Q: What is the target?

A: It is a bacterial sulfurtransferase of the TusA family, possibly a single domain of the protein. The site is a mostly helical surface with adjoining loops, and the binder is a nanobody.

Q: The target sequence is: MSELPDAHVEWDAGRLGCGEVLVMLRSRMRRLAGGQVLKVTVRDLGAPEEMPAWCRMTRRRLLRADHPDYWIEQRQEP

The starting nanobody is: QVQLQESGGGLVQPGGSLRLSCAASGTTLRGSTVGWYRQAPGKERELVASILGYNFTEYAESVEGRFTISRDNVKNTLYLQMNSLKPEDTAMYYCRDFNRNSWGQGTQVTVSS

Modelled complex:
Amino acid sequence: MSELPDAHVEWDAGRLGCGEVLVMLRSRMRRLAGGQVLKVTVRDLGAPEEMPAWCRMTRRRLLRADHPDYWIEQRQEP
Amino acid sequence: QVQLQESGGGLVQPGGSLRLSCAASGTTLRGSTVGWYRQAPGKERELVASILGYNFTEYAESVEGRFTISRDNVKNTLYLQMNSLKPEDTAMYYCRDFNRNSWGQGTQVTVSS
């Protein structure tokens, strides 16, 4: 078992569904400097597909996906 | 029950345009996070455009500037306007309501000379 990535910010989204999580995630990720990592907990059963898909679309690196936990690195660009 | 029905796919030449529709019933698309995925044969399904909640739109780099996602709240319908189509846009296109974990049946888009 690999070591878990360090996270600069942690967020437990409770029971929120992916639709609401993505709205909030957009805002929370914009507050991070490039290279900083958010650990978010998303319990929606859709998250295993939706979280990686969103990260790929928005060019943010998904360092680890271990449902319900996701470690997302903010991209370096403005 | 939530139902999503895509339409508007078809065969088009490179450089052409299509508008996909996704009519929703059993749910209201207003305020939902919704999006369009596509899947080409043998490839992973990818998210190409989304509306986050009421008004934030996001696009994959491969379609930005060519595709426009929109929502008509009166008709409860999600749209994808696809312009300047390329062969690599060939895929089955699915709409998705992230708030209801719902998928449509898909509509085929084929871009071929």
């Amino acid at each position: 078992m690999s070591e878990l990535p360090d996270a600069h910010v942690e967020w437990d989204a409770g029971r929120l569904g992916c639709g609401e999580v993505l709205v909030m995630l957009r805002s929370r990720m914009r507050r991070l400097a490039g290279g900083q990592v958010l650990k978010v907990t998303v319990r929606d059963l859709g998250a295993p597909e939706e979280m990686p898909a969103w990260c790929r679309m928005t060019r943010r690196r998904l360092l680890r996906a271990d449902h319900p936990d996701y470690w997302i690195e903010q991209r370096q660009e403005p | 029950q939530v139902q999503l029905q895509e339409s508007g796919g078809g065969l088009v030449q490179p450089g052409g345009s299509l508008r996909l529709s996704c009519a929703a019933s059993g749910t209201t698309l207003r305020g939902s996070t919704v999006g369009w995925y596509r899947q080409a044969p043998g490839k992973e399904r990818e998210l190409v455009a989304s509306i986050l909640g009421y008004n934030f739109t996001e696009y994959a780099e491969s379609v930005e500037g060519r595709f426009t996602i929109s929502r008509d709240n009166v008709k409860n319908t999600l749209y994808l306007q696809m312009n300047s189509l390329k062969p690599e846009d060939t895929a089955m296109y699915y709409c998705r309501d992230f708030n209801r974990n719902s998928w449509g049946q898909g509509t085929q888009v084929t871009v071929s000379s």

How does the nanobody meet the site?

A: All structures and binding outcomes here come from computation, not measurement. The nanobody uses its three CDR loops and part of its framework to reach a mixed surface, including the target's nonpolar Leu22 and Met57 and charged Arg26 and Glu50. Numbering is sequential along each chain, not by an antibody scheme. Each trial mutates the parent, the best binder so far, and is compared with it.

Q: The first trial is F56Y, in CDR2, where Phe56 packs against the target's Arg26. Is it predicted to be positive, negative or null for affinity?

A: Negative, most likely, and strongly so. The variant has no reliable pose, so the parent stays. Tyrosine adds only a hydroxyl, and the contacts do not explain why that costs so much.

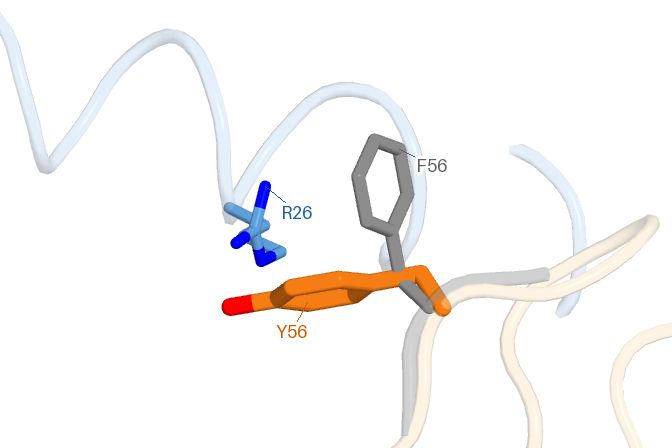
F56Y laid onto the parent's pose near the target's Arg26, with the old side chain gray, the new one orange and target residues blue. In every panel, a dashed line is a polar contact in that particular model; a bond that most other predictions lack is treated as absent in the text.

Q: S50T changes a CDR2 serine that only grazes the target's Met57. Is the variant predicted to bind less or more avidly than the parent?

A: More avidly, and it becomes the parent. Thr50 packs against Met57, probably because its extra methyl group reaches the nonpolar side chain. The binder's Leu52 also gains contact with the target's Leu22, and its Glu61 forms a salt bridge with the target's Arg59.

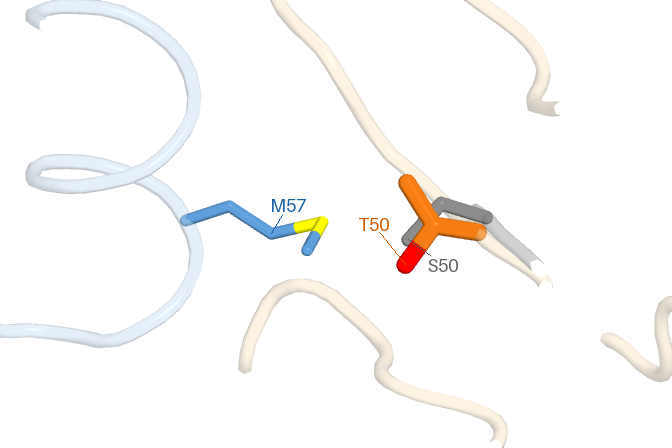
S50T beside the target's Met57.

Q: In CDR1, Thr33 rests on the target's Gly19 and hydrogen-bonds to its backbone. Weaker or stronger in the prediction: the binder with T33Y?

A: Much weaker, with no dependable pose, so the mutation is dropped. Glycine lets a partner come right up to the backbone. A short threonine suits that approach, whereas tyrosine probably crowds it and puts its hydroxyl too far out.

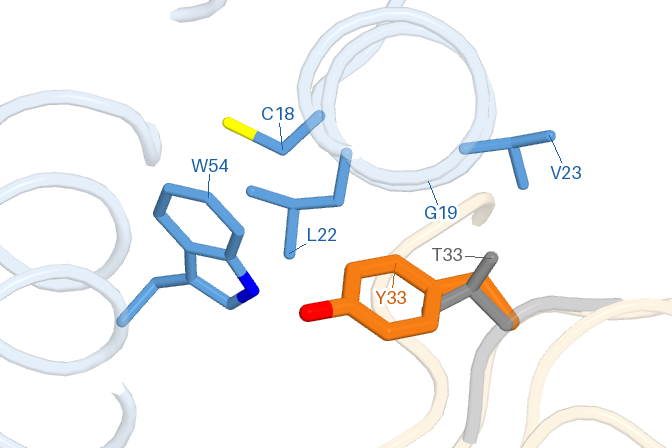
T33Y laid onto the parent's pose near the target's Cys18, Gly19 and Leu22.

Q: F56D replaces the ring lying against the target's Arg26 with an acid. Is the variant expected to keep, gain or lose binding?

A: Likely to keep it, and the parent is unchanged. Asp56 still packs against Arg26, now joined by the binder's Glu58, while the binder's Asn99 hydrogen-bonds to the target's Glu20. An aromatic ring seems unnecessary here.

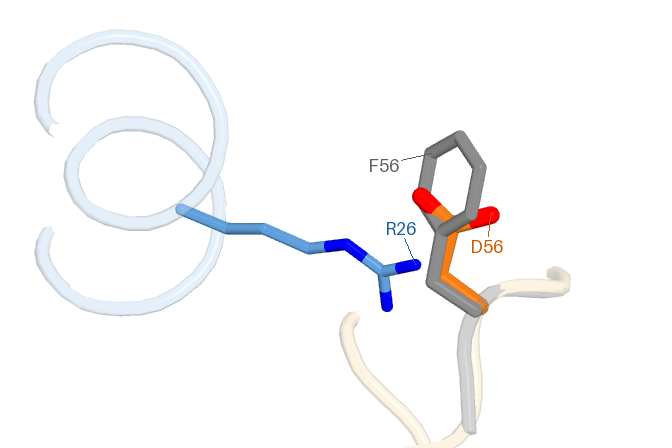
F56D beside the target's Arg26.

Q: Glu58, in CDR2, hydrogen-bonds to the target's Trp54 and packs against its Met57. Would E58Y be predicted to help or hurt the interaction?

A: Hurt, badly. No convincing pose emerges, and Glu58 stays. A carboxylate is a good acceptor for tryptophan's ring NH and suits the nearby target arginines. Tyrosine gives up that charge and may be too bulky.

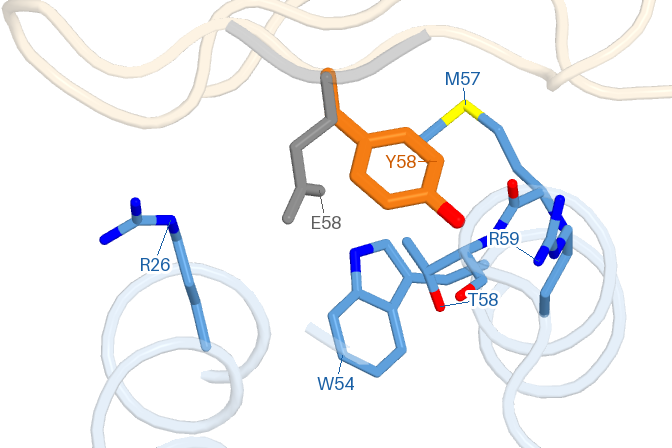
E58Y laid onto the parent's pose near the target's Arg26, Trp54 and Met57.

Q: F56L comes with Y59H in CDR2. Phe56 lies against the target's Arg26, and Tyr59 just brushes its Met57. How does the pair rate for predicted affinity?

A: Null, most likely, so neither is kept. Leu56 retains the packing, His59 remains at the margin, and the binder's Glu58 gains a salt bridge with Arg26. Leucine can apparently stand in for the ring, at least in this pair.

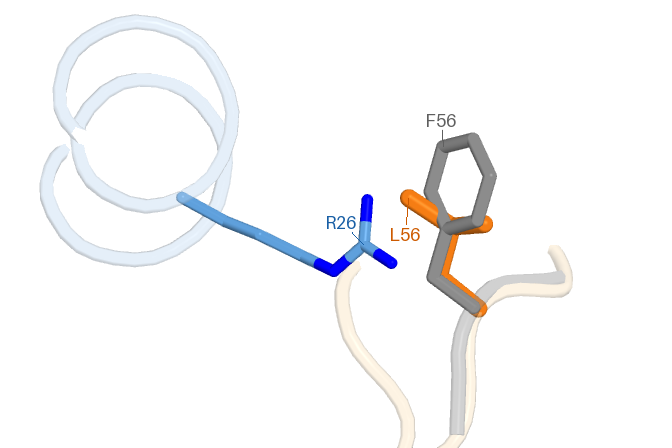
F56L beside the target's Arg26.

Q: T50I and F56T alter the residues packed against the target's Met57 and Arg26, respectively. Should this variant bind less or more avidly?

A: Far less avidly, by prediction, and it finds no trustworthy pose. Both are discarded. Isoleucine may overfill the space beside Met57, or threonine may cover Arg26 poorly, but the trial cannot separate them.

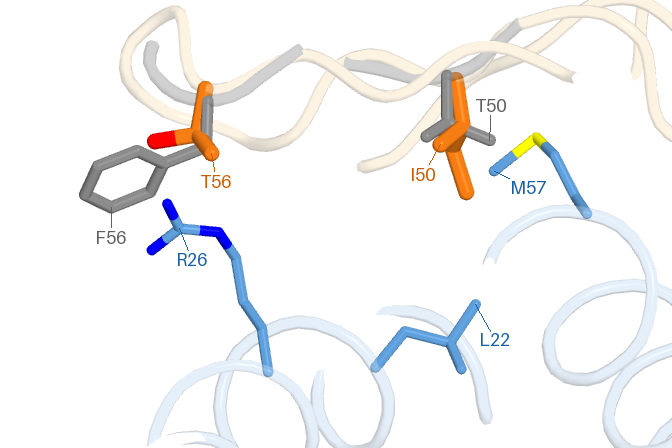
T50I and F56T laid onto the parent's pose near the target's Leu22, Arg26 and Met57.

Q: Leu52, in CDR2, packs against the target's Leu22 and Arg26, while Asn99, in CDR3, hydrogen-bonds to the backbone of its Gly19. Is the binder with L52Y and N99H modelled as weaker or stronger?

A: Much weaker, without a credible pose, so the parent stands. A ring at 52 could crowd the target helix, and histidine could disrupt the backbone hydrogen bond. Either or both may be responsible.

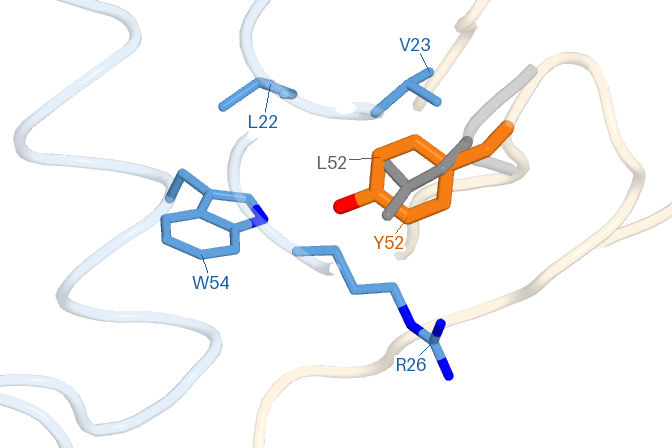
L52Y laid onto the parent's pose near the target's Leu22, Val23 and Arg26.

Q: T28S changes a CDR1 residue with no lasting target contact, and F56D again replaces the ring against the target's Arg26. Is binding expected to be kept, gained or lost?

A: Likely kept, and neither mutation is carried forward. Ser28 makes no steady contact either. Asp56 packs against Arg26 and this time forms a salt bridge with it, which perhaps only makes up for the lost ring.

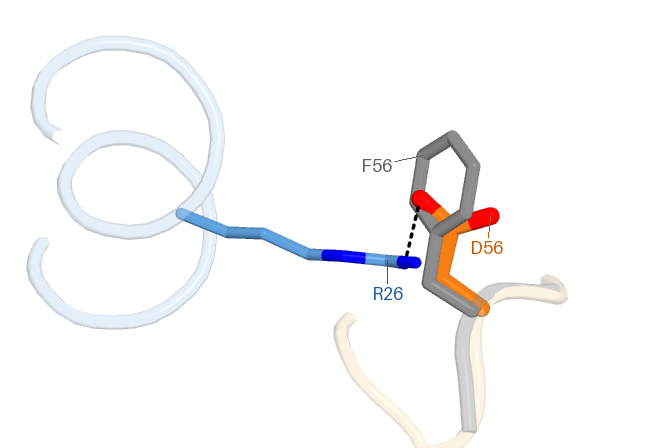
F56D beside the target's Arg26.

Q: L52I swaps the leucine against the target's Leu22 and Arg26 for its isomer. Would that help or hurt in the prediction?

A: Hurt, by a wide margin, so Leu52 stays. Ile52 touches the target's Leu22 and Val23 but no longer Arg26. Isoleucine branches closer to the backbone, which suggests that shape matters here as well as nonpolar character.

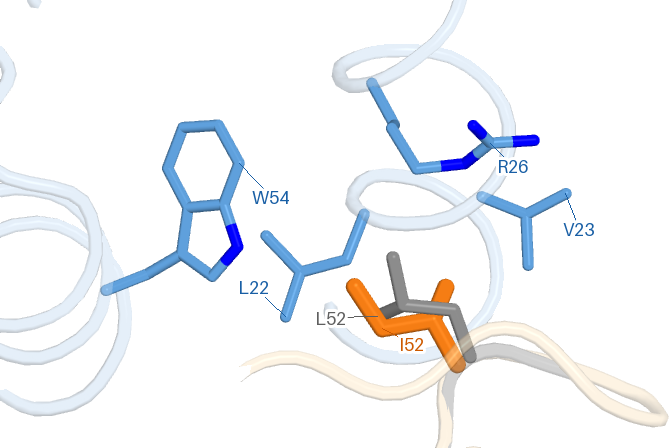
L52I among the target's Leu22, Val23, Arg26 and Trp54.

Q: R96K and N101K are both in CDR3. Arg96 forms a salt bridge with the target's Glu50, and Asn101 has no steady contact in this parent. Is their predicted effect on affinity positive, negative or null?

A: Positive, most likely, and this is the new parent. Lys96 keeps the salt bridge and packs against Glu50. Lys101 forms a salt bridge with the target's Asp44 and rests on its Gly46, while the binder's Glu58 pairs with the target's Arg26. Added positive charge plausibly suits this acidic patch, though neither lysine is tested alone.

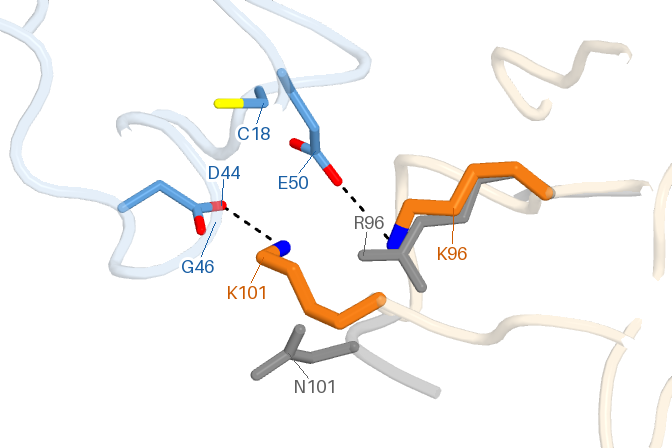
R96K and N101K near the target's Asp44, Gly46 and Glu50.

Q: N55L changes a CDR2 asparagine with no regular target contact. Is the variant predicted to bind less or more avidly?

A: About equally avidly, so the parent remains. Leu55 does not engage the target either, and a nonpolar side chain presumably adds little with nothing to pack against.

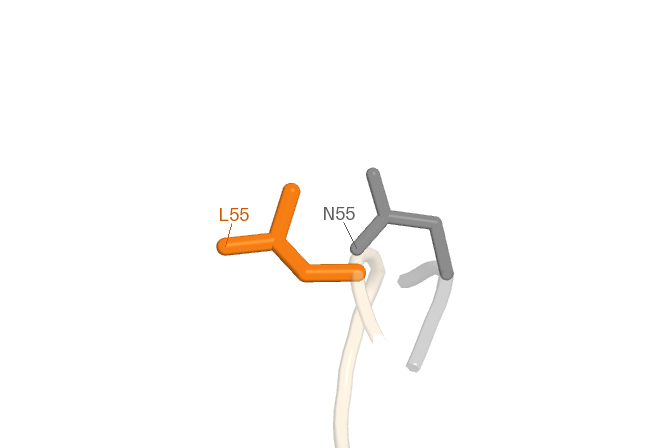
N55L, with no target residue close enough to be drawn.

Q: Thr50 packs against the target's Met57, and Leu52 against its Leu22 and Arg26. Weaker or stronger, as computed: the binder with T50D and L52Y?

A: Much weaker. It has no reliable pose and is set aside. Aspartate puts a charge against a nonpolar methionine, and tyrosine may again be too large at 52, but their effects are not separable.

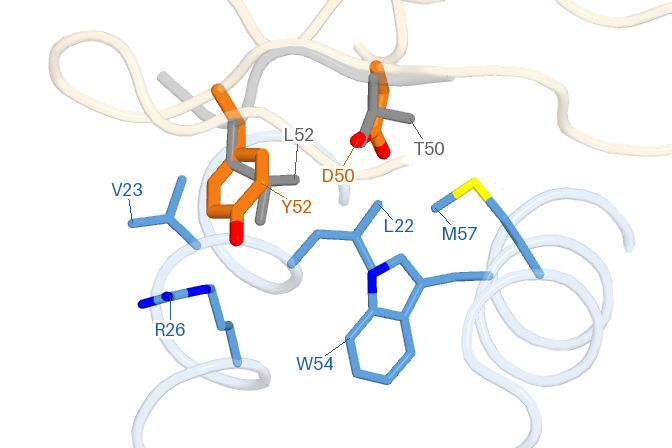
T50D and L52Y laid onto the parent's pose near the target's Leu22, Arg26 and Met57.

Q: L52F and F56L exchange two side chains that both touch the target's Arg26, with Leu52 also touching its Leu22. Is the variant expected to keep, gain or lose binding?

A: Likely to lose a great deal, so neither is kept. Phe52 meets the target's Leu22 and Val23 but not Arg26, which Leu56 now only skims. The binder's Glu58 packs against Arg26, but its Thr50 loses the target's Met57. Since F56L was tolerated in another pair, suspicion falls on Phe52, whose bulk may shift the loop.

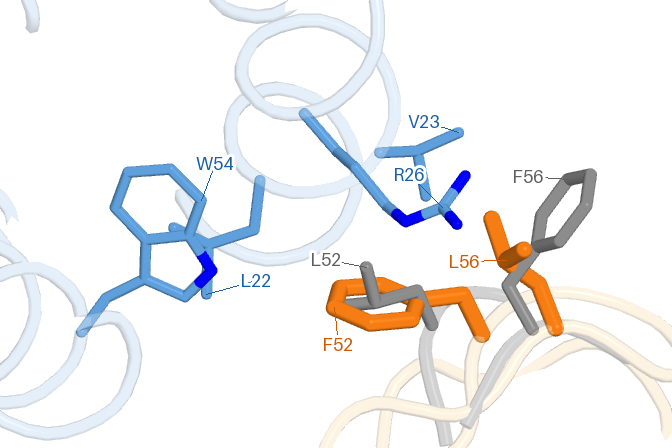
L52F and F56L near the target's Leu22, Val23 and Arg26.

Q: L52S comes with F98E. Leu52 lies against the target's Leu22 and Arg26, and Phe98, in CDR3, against its Leu22 and Glu50. Would the pair be predicted to help or hurt?

A: Hurt, severely. No dependable pose appears, and both are dropped. Together they remove nonpolar cover from Leu22, and Glu98 would bring like charges together near Glu50. Either mutation could account for the loss.

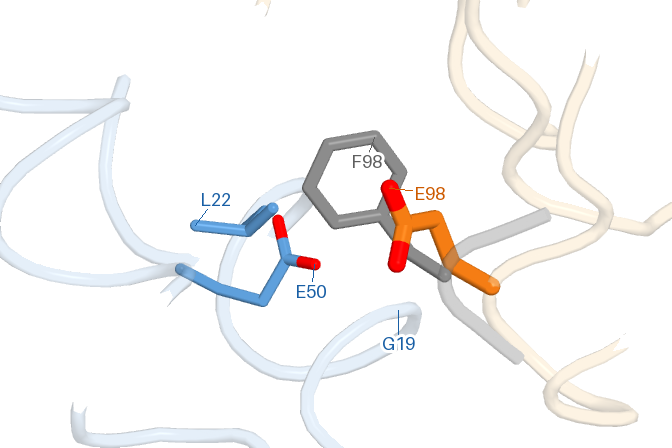
F98E near the target's Gly19, Leu22 and Glu50.

Q: F56I and Y59L replace the ring against the target's Arg26 and the tyrosine that grazes its Met57. How do they rate for predicted affinity?

A: Positive, most likely, and both enter the parent. Ile56 packs against Arg26, and Leu59 still only grazes Met57. The new contacts lie elsewhere: the binder's Tyr37 packs against and hydrogen-bonds to the target's Glu49, and its Leu52 reaches the target's Val23. The nanobody may settle slightly differently, but neither mutation can be credited alone.

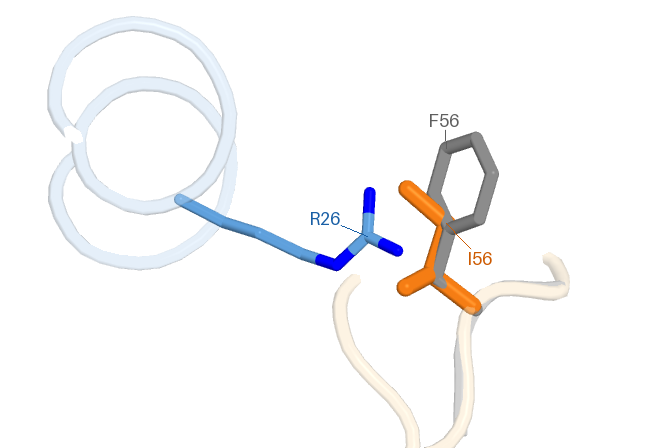
F56I beside the target's Arg26.

Q: R30S in CDR1 and Y54G in CDR2 change residues with no persistent target contact. Is this variant predicted to bind less or more avidly?

A: Far less avidly, so the parent stays. Neither new residue engages the target, and the binder's Lys101 loses its packing against the target's Glu50. That hardly explains so large a drop. The loops may lose their shape, particularly with a flexible glycine, but this is conjecture.

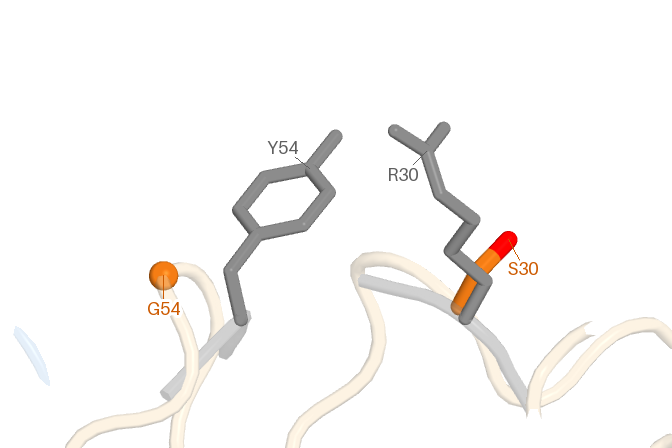
R30S and Y54G, with no target residue close enough to be drawn.

Q: Which design is best overall?

A: The one carrying S50T, F56I, Y59L, R96K and N101K. It is predicted to bind far better than the starting nanobody, with a confidently modelled interface.

Its sequence is: QVQLQESGGGLVQPGGSLRLSCAASGTTLRGSTVGWYRQAPGKERELVATILGYNITELAESVEGRFTISRDNVKNTLYLQMNSLKPEDTAMYYCKDFNRKSWGQGTQVTVSS

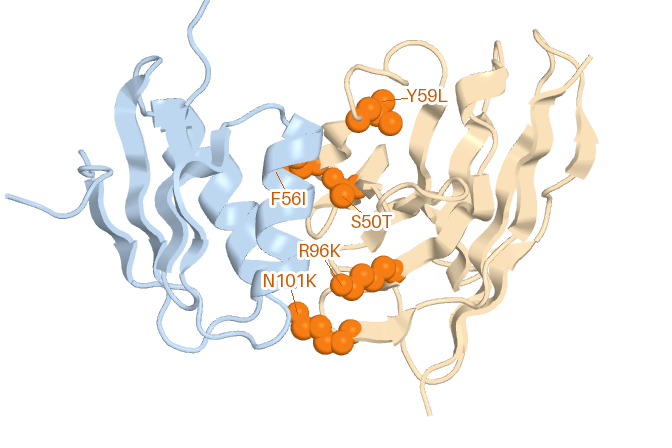
The final complex, with the target pale blue, the binder pale orange and side chains that differ from the start as orange spheres.

Q: What does this target want from a binder?

A: The predictions favor closely fitted nonpolar packing flanked by complementary charges. The binder's Thr33 sits against the backbone of the target's Gly19. Its Leu52 spans the target's Leu22, Val23 and Arg26, with Phe98 also covering Leu22. Its Thr50 and framework Leu47 meet the target's Met57, while framework Tyr37 meets the target's Glu49 and Ala53. Binder position 56 is more permissive, with isoleucine against Arg26 in the best design.

For charge, they favor lysines at binder positions 96 and 101, facing the target's Asp44, Glu49 and Glu50. The binder's Glu58 serves the target's Arg26 and Trp54, and its Glu61 pairs with the target's Arg59.

They disfavor tyrosine at 33, 56 or 58 and every tested replacement of Leu52, even isoleucine. Isoleucine or aspartate at 50, glutamate at 98 and histidine at 99 are suspect, though seen only in pairs. The predictions also argue against making R30S and Y54G together, even though neither position steadily touches the target.